The target was a type VI secretion system protein from Alphaproteobacteria, possibly a single domain of it: MDSPVAVDLVFVMDADALQGVANLSAAQWFKDKGQLLLAYPTGLRVRSFELVPRRSLAYPLAAADEGVAALVFAHYPTPGTHRARVDRLKSVNVRLGRNAFTIEPGQ

The starting antibody Fv had these heavy-chain and light-chain sequences: VH: QITLKESGPTLVKPTQTLTLTCTFSGFSLSSSDMEVSWIRQPPGKALEWLASIYPGGAKQNNPSLKSRLTVTKDTSKNQVVLTMTNMDPVDTATYYCARLVIGPNQTFYFGIWGQGTLVTVSS VL: DIQMTQSPSSLSTSVGDRVTITCRASQDINKYLAWYQQKPGKAPKLLIYAASTRQSGVASRFSGSGSGTDFTFTISSLQPEDVATYFCQQDFKAPYTFGQGTKLEIK

Folding the sequences together gives this model.
């Protein structure tokens, strides 16, 4: 039985916030999330989910016309970046494996 | 037209577990899944968001209640189920299920609500 | 958590009058605010989302404005069927929080 994985969908609303988060690993994001949200109180919007491996999140992105980027972070304990940039998709399907996630094009 | 209806006990004793069911009509979860949320309103107080469940099984919980809440979906029965443990008189409220809609610019709103069910917690 | 403070808590006025209700957020929430109407014994009904966008089927006398921390909901000409409690809700950051409500009555 696999443990839940925290998955954050991060909507980046301006260039300053993007500079602050675009190169973070998931480990860095989840460690510093509180401070980052304080530093960029209007520049970051976050939707936080719990998923178990072999499950997915389907999320519509097609109407995101005011943000500059959208990022996925998945809080795996294994080494790796565990980050994806998804702002060019109309929707995103985040599918969790045991040790990593994949992004599949949505509709 | 999609409608939602809450069902479950109207009286619960302190420490007991509450189980509420949200049943959909005019829509099939097995054909097309949807985002569903639970919201409650204590008498005379503001509404409080409890939890949401998404297609594929992703969940969001109100952090203050996270350890007490379980939300599940049974698409074959067209149902979403809320379970809330260790009930206390302060949990007395009208409980609603609602369709969560993700609109333009990633806005969130609760577009279609059930009629609500009053749950009283008392000894 | 983001606190939503509504003013006034209750209001009694006459048919045809202009009604104004305000909602203040404890931090900048951009435009991520919705307004709901709840008639006695009924479920809430969405009127306005994204601060100013009227939901389909909602009468044109209802409007919303504002951004940042200060938001206004207006009924341009009160009708008898508008007797209800009105409340705002922010969707900027979880937990998604609601105002206490404004009870509107007719003199």
């Amino acid at each position: 039985m696999d443990s839940p994985v925290a998955v954050d969908l991060v909507f980046v609303m301006d260039a300053d916030a993007l500079q602050g988060v675009a190169n973070l690993s998931a480990a860095q994001w989840f460690k510093d999330k509180g401070q980052l949200l304080l530093a960029y109180p209007t520049g970051l919007r976050v939707r936080s989910f719990e998923l178990v491996p072999r499950r997915s999140l389907a999320y519509p992105l097609a109407a995101a016309d005011e943000g500059v980027a959208a990022l996925v972070f998945a809080h795996y304990p294994t080494p790796g970046t565990h980050r994806a940039r998804v702002d060019r998709l109309k929707s995103v399907n985040v599918r969790l494996g045991r040790n990593a996630f994949t992004i599949e094009p949505g509709q | 037209q999609i409608t939602l209806k809450e069902s479950g006990p109207t009286l619960v004793k302190p420490t007991q577990t509450l189980t509420l069911t949200c049943t959909f009509s005019g829509f099939s979860l097995s054909s097309s899944d949807m985002e569903v949320s639970w919201i409650r309103q204590p008498p005379g107080k503001a509404l409080e968001w409890l939890a949401s469940i998404y297609p594929g099984g992703a969940k969001q919980n109100n952090p203050s209640l996270k350890s007490r809440l379980t939300v599940t979906k049974d698409t074959s029965k067209n149902q979403v189920v809320l379970t809330m443990t260790n009930m206390d008189p302060v949990d007395t409220a009208t409980y609603y299920c609602a369709r969560l809609v993700i609109g333009p610019n990633q806005t969130f709103y609760f577009g279609i609500w059930g009629q609500g069910t009053l749950v009283t917690v008392s000894s | 958590d983001i606190q939503m403070t509504q003013s006034p808590s209750s209001l009694s006025t006459s048919v045809g009058d202009r009604v104004t209700i305000t909602c203040r957020a404890s931090q900048d929430i951009n435009k991520y605010l919705a307004w709901y109407q709840q008639k006695p014994g009924k479920a809430p009904k969405l009127l306005i989302y994204a601060a100013s966008t009227r939901q389909s089927g909602v009468a044109s006398r209802f409007s919303g404005s504002g951004s940042g921390t200060d938001f206004t909901f207006t009924i341009s000409s009160l009708q008898p069927e508008d007797v209800a409690t009105y409340f705002c809700q922010q969707d900027f950051k979880a937990p998604y929080t609601f105002g206490q409500g404004t009870k509107l009555e007719i003199k």

The site centred on target strands bearing Arg45, Arg47 and a hydrophobic patch of Phe49, Leu51, Leu57 and Tyr59. Heavy-chain CDR-H2 covered the patch, while CDR-H3 and the light-chain loops met the arginines. Numbering ran sequentially along each chain, without an antibody scheme. Every structure and binding outcome came from computation rather than measurement.

Light-chain p.Phe92Glu in CDR-L3 was predicted to diminish binding relative to the start. Packing against target Arg45 gave way to a salt bridge, while light-chain Tyr32 lost its hydrogen bond to that arginine and light-chain Asp28 left target Thr42. Charge pairing apparently did not compensate for the missing ring.

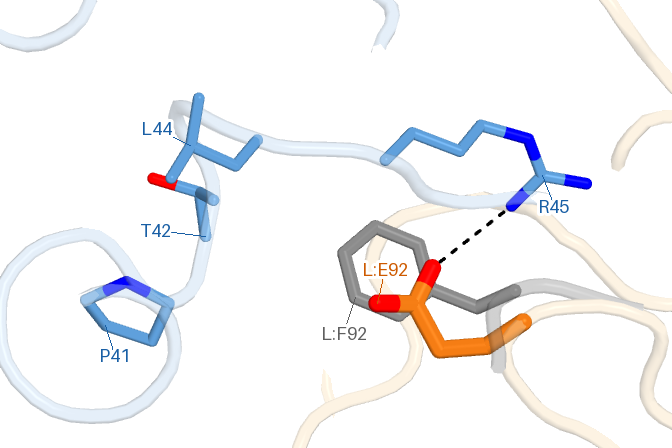
Light-chain p.Phe92Glu is shown with the old side chain in gray, the new one in orange and target residues, including Thr42 and Arg45, in blue. Only one of the repeated predictions is pictured each time, with dashes for its possible hydrogen bonds; a bond that most other predictions lack is treated as absent in the text.

Light-chain p.Tyr32Arg in CDR-L1 left predicted binding about level, and the start remained the running best. Arginine still packed against target Arg45, but a close like charge replaced the tyrosine's hydrogen bond, and CDR-H3 lost hydrogen bonds to target Arg45 and Asp65. The retained packing may have mattered more than these losses.

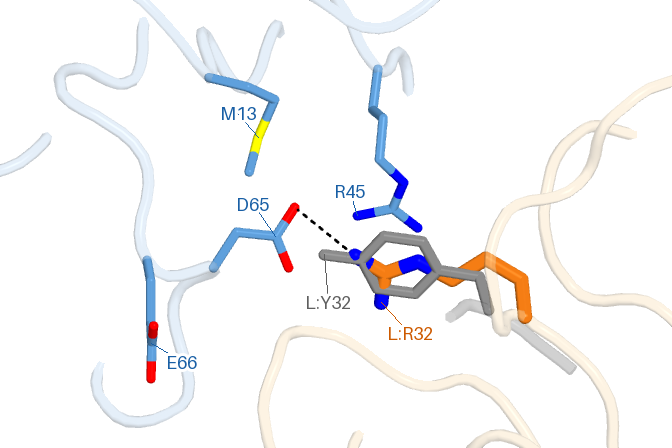
Light-chain p.Tyr32Arg is shown with target Met13, Arg45, Asp65 and Glu66.

Light-chain p.Lys93Arg in CDR-L3 was predicted to boost binding and became the running best. Lysine had made no stable contact, whereas arginine lay against target Leu37 and hydrogen-bonded to the backbone of Tyr40, Pro41 and Leu44. A guanidinium group can engage several carbonyls at once, which probably outweighed the loss of polar contacts to target Asp65 and Glu66.

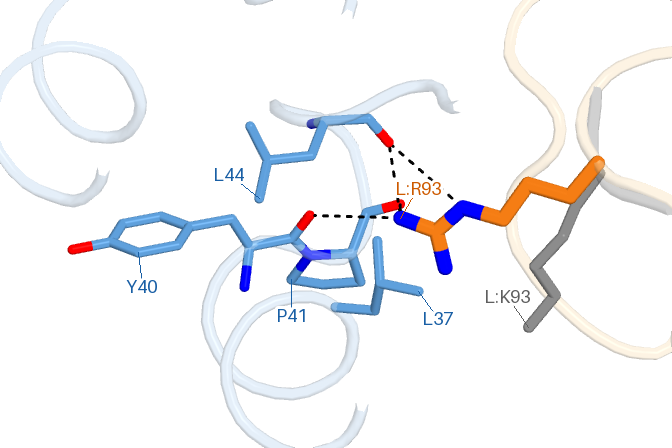
Light-chain p.Lys93Arg is shown with target Leu37, Tyr40, Pro41 and Leu44.

With heavy-chain p.Ala58Met in CDR-H2, predicted binding diminished sharply. Alanine had rested on target Phe49 and Leu57, but the methionine candidate could not be placed reliably. The longer side chain may have lacked room.

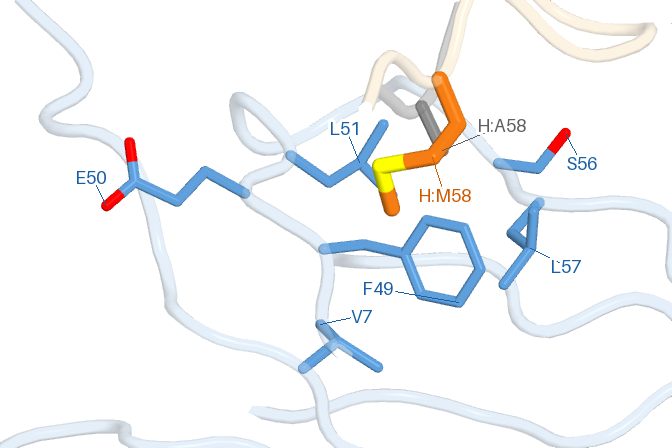
Heavy-chain p.Ala58Met is shown with target Phe49, Leu51 and Leu57.

Heavy-chain p.Gln106Arg in CDR-H3 made little difference to predicted binding and was not kept. Arginine preserved contact with target Phe11 and Arg45 and added a salt bridge to Asp65, but gave up hydrogen bonds to Arg47, Tyr59 and Pro60. The exchange appeared roughly even.

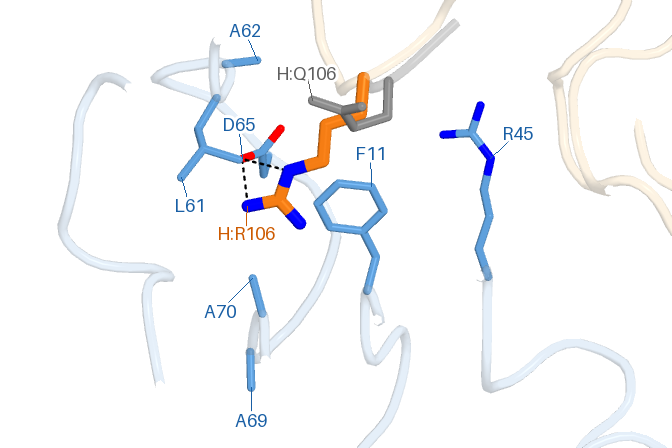
Heavy-chain p.Gln106Arg is shown with target Phe11, Arg45 and Asp65.

The adjacent heavy-chain p.Asn105Gly was predicted to be about neutral and was set aside. A backbone hydrogen bond to target Ala63 disappeared, and glycine only grazed the surface. A restored salt bridge between light-chain Lys31 and target Glu66 may have compensated.

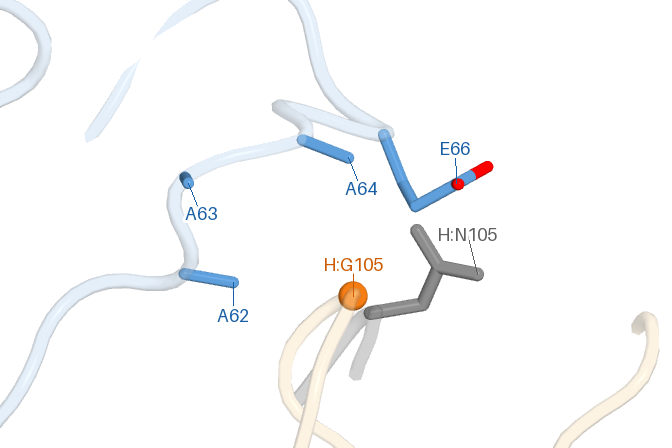
Heavy-chain p.Asn105Gly is shown with target Ala62, Ala63, Ala64 and Glu66.

Heavy-chain p.Pro104Lys, also in CDR-H3, scarcely altered predicted binding and was not adopted. Both residues merely brushed the target loop around Ala63, suggesting that this position contributed little.

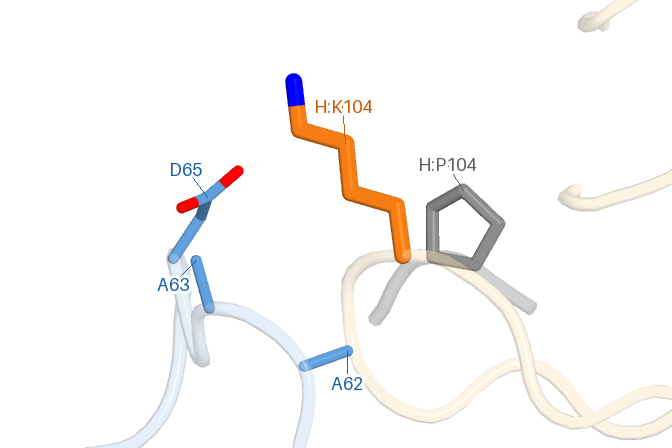
Heavy-chain p.Pro104Lys is shown with target Ala62, Ala63 and Asp65.

Heavy-chain p.Ala58Ser was predicted to diminish binding. Serine kept alanine's contacts with target Phe49 and Leu57 and also reached Leu51, so contacts alone did not explain the decline. Burying a hydroxyl among nonpolar side chains was a plausible cost.

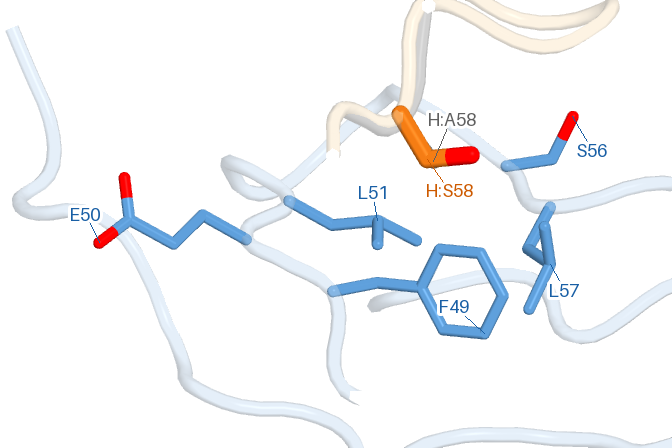
Heavy-chain p.Ala58Ser is shown with target Phe49, Leu51 and Leu57.

For light-chain p.Asp91Tyr in CDR-L3, the prediction was greatly diminished binding. Aspartate had formed a salt bridge with target Arg45 and used its backbone to hydrogen-bond to Arg45 and Arg47. The candidate had no dependable binding geometry, perhaps owing to lost charge, added bulk or both.

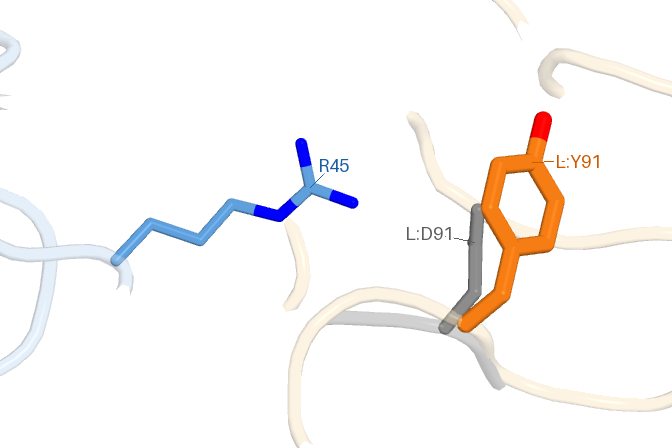
Light-chain p.Asp91Tyr is overlaid on the earlier design's pose beside target Arg45.

Light-chain p.Tyr32Asp was predicted to diminish binding severely. Tyrosine had both packed against and hydrogen-bonded to target Arg45, and with aspartate the complex became uncertain. Although complementary in charge, the short side chain probably offered too little packing surface.

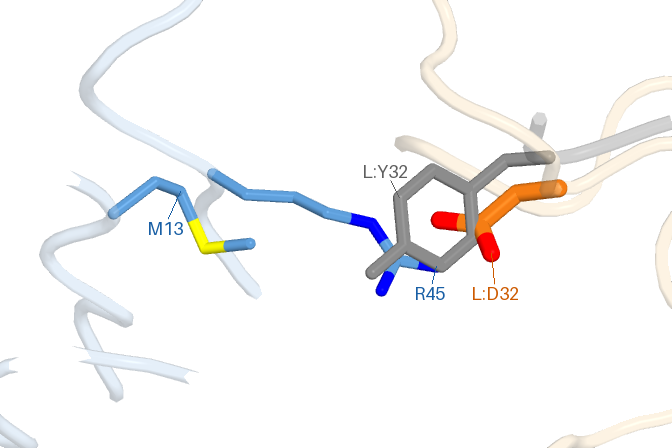
Light-chain p.Tyr32Asp is overlaid on the earlier design's pose beside target Met13 and Arg45.

At the same position, light-chain p.Tyr32Gln greatly diminished predicted binding and gave no reliable pose. Tyrosine and arginine both offer a broad, flat group to lay against target Arg45, which glutamine's smaller amide may not have matched. Arginine, however, had been tested before light-chain Arg93 was present.

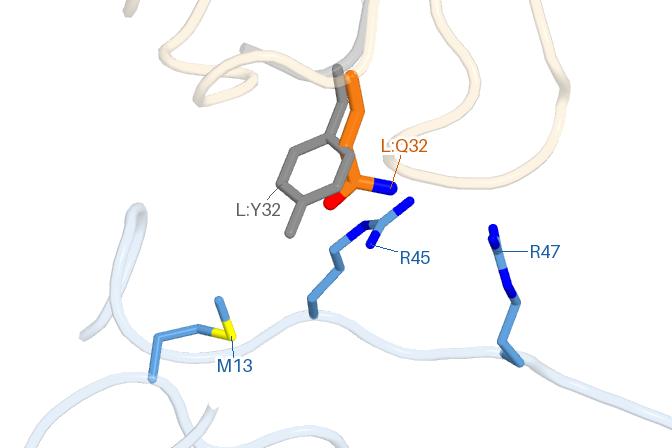
Light-chain p.Tyr32Gln is overlaid on the earlier design's pose beside target Met13, Arg45 and Arg47.

Light-chain p.Phe92Arg was predicted to diminish binding steeply. Phenylalanine had packed against target Thr42 and Arg45, with its backbone hydrogen-bonded to the latter, whereas the candidate's placement was unresolved. Since both charges had fared poorly here, the position seemed to favor an uncharged ring.

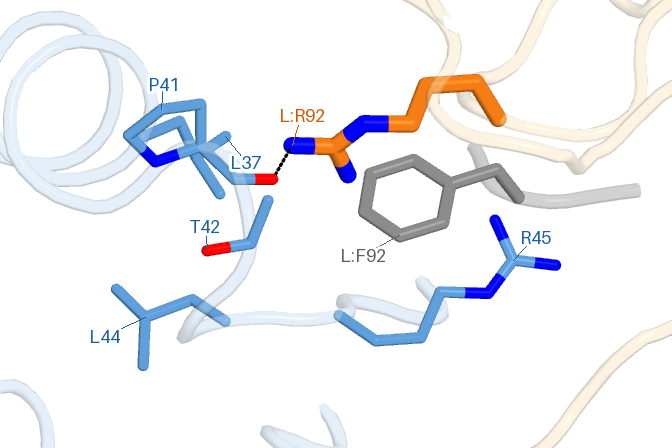
Light-chain p.Phe92Arg is shown with target Thr42, Leu44 and Arg45.

Heavy-chain p.Tyr54Leu in CDR-H2 boosted predicted binding and joined light-chain Arg93 in the running best. Leucine kept the packing on target Phe49 and Leu57 but left Tyr59. Meanwhile, target Arg47 gained a salt bridge from heavy-chain Glu35 and a hydrogen bond from heavy-chain Gln60. The smaller hydrophobic residue may have let the heavy chain settle more favorably.

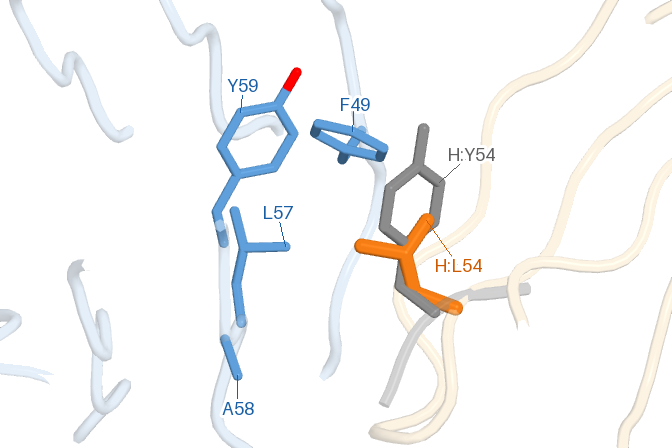
Heavy-chain p.Tyr54Leu is shown with target Phe49, Leu57 and Tyr59.

Heavy-chain p.Glu35Asp in CDR-H1 was predicted to diminish binding. Target Arg47 lost both the salt bridge and its hydrogen bond with heavy-chain Gln60, and contacts gained elsewhere did not make up the difference. Aspartate, one methylene shorter, probably could not reach.

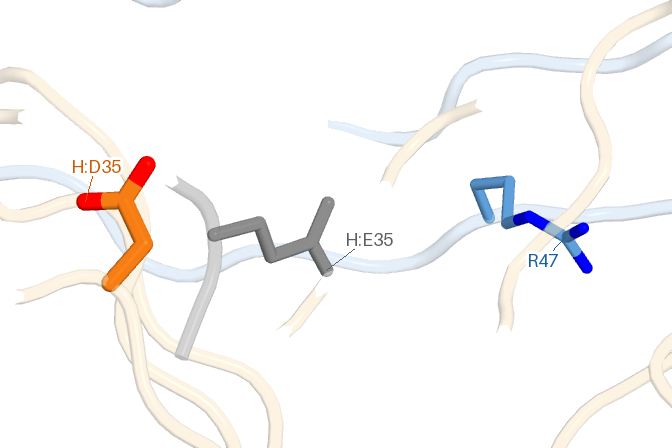
Heavy-chain p.Glu35Asp is shown with target Arg47.

After heavy-chain p.Ile102Leu in CDR-H3, predicted binding was essentially unchanged, and the running best stood. Both isomers lay against target Tyr59 and Pro60 and appeared interchangeable, despite some shifted contacts elsewhere.

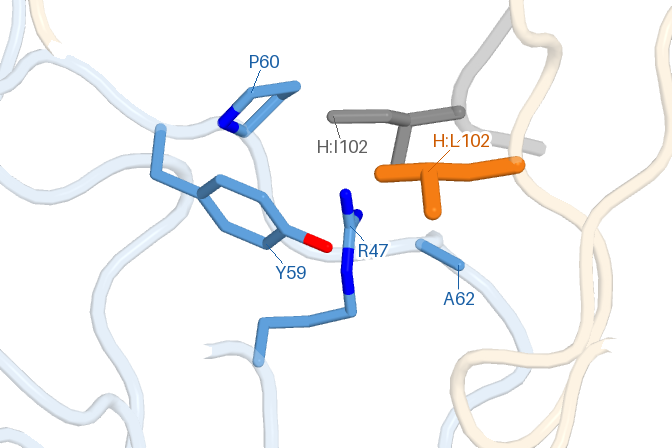
Heavy-chain p.Ile102Leu is shown with target Tyr59 and Pro60.

Heavy-chain p.Phe108Leu in CDR-H3 was predicted to boost binding and was carried forward. Both side chains packed against target Arg47, and heavy-chain Asn105 lost its backbone hydrogen bond to target Ala63, so the contacts did not account for the gain. Leucine may simply have fitted better beside the arginine.

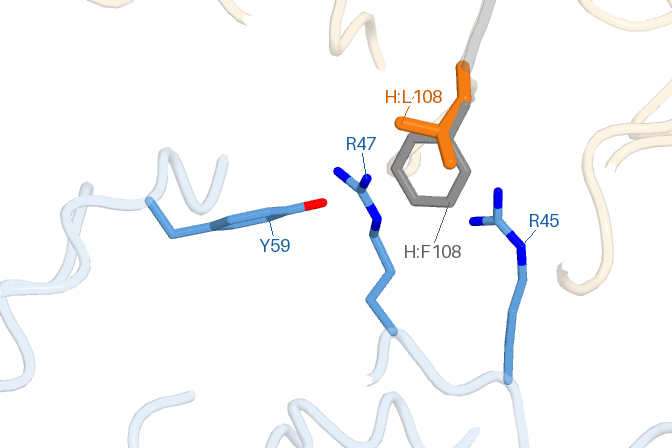
Heavy-chain p.Phe108Leu is shown with target Arg45, Arg47 and Tyr59.

Heavy-chain p.Ala58Trp strongly diminished predicted binding. Tryptophan retained alanine's partners, target Phe49, Leu51 and Leu57, and added Val7, Ser56, Val94 and Leu96, while light-chain Arg93 lost its packing on target Leu37. Accommodating the large ring may have strained the interface despite the wider contact.

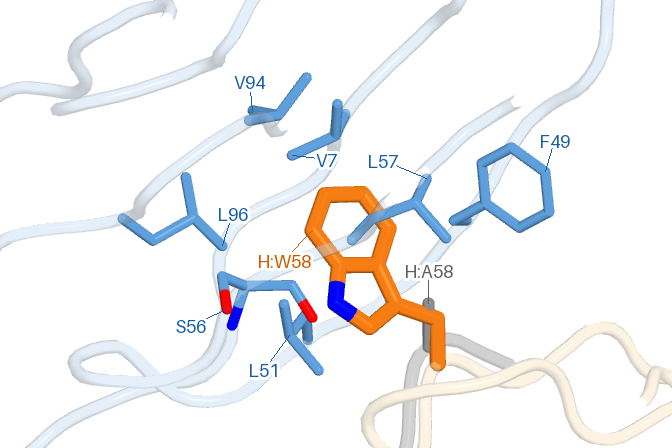
Heavy-chain p.Ala58Trp is shown with target Val7, Phe49, Leu51, Leu57, Val94 and Leu96.

The best design overall combined heavy-chain p.Tyr54Leu + p.Phe108Leu with light-chain p.Lys93Arg. It had a confidently modelled interface and was predicted to bind far better than the start.

Its sequences were: VH: QITLKESGPTLVKPTQTLTLTCTFSGFSLSSSDMEVSWIRQPPGKALEWLASILPGGAKQNNPSLKSRLTVTKDTSKNQVVLTMTNMDPVDTATYYCARLVIGPNQTLYFGIWGQGTLVTVSS VL: DIQMTQSPSSLSTSVGDRVTITCRASQDINKYLAWYQQKPGKAPKLLIYAASTRQSGVASRFSGSGSGTDFTFTISSLQPEDVATYFCQQDFRAPYTFGQGTKLEIK

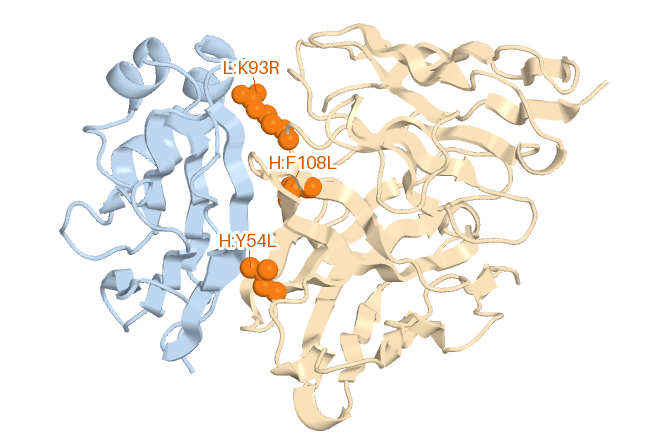
The whole final complex is shown with the target in pale blue, the binder in pale orange and the side chains that differ from the start as orange spheres.

Taken together, the predictions favored surrounding both target arginines with packing surface and well-placed acids. For Arg45, this meant light-chain Asp91 and the rings of Tyr32 and Phe92. For Arg47, it meant heavy-chain Glu35, Gln60 and Leu108, together with light-chain Tyr96. Arginine was preferred at light-chain 93, where it reached the target backbone. The hydrophobic patch suited aliphatic heavy-chain residues: leucine at 54, alanine at 58, and isoleucine or leucine at 102. Heavy-chain 104 to 106 tolerated the replacements tried, without benefit. The predictions argued against bulk or polarity at heavy-chain 58, a shorter acid at heavy-chain 35, smaller polar residues at light-chain 32, tyrosine in place of the acid at light-chain 91, and either charge at light-chain 92.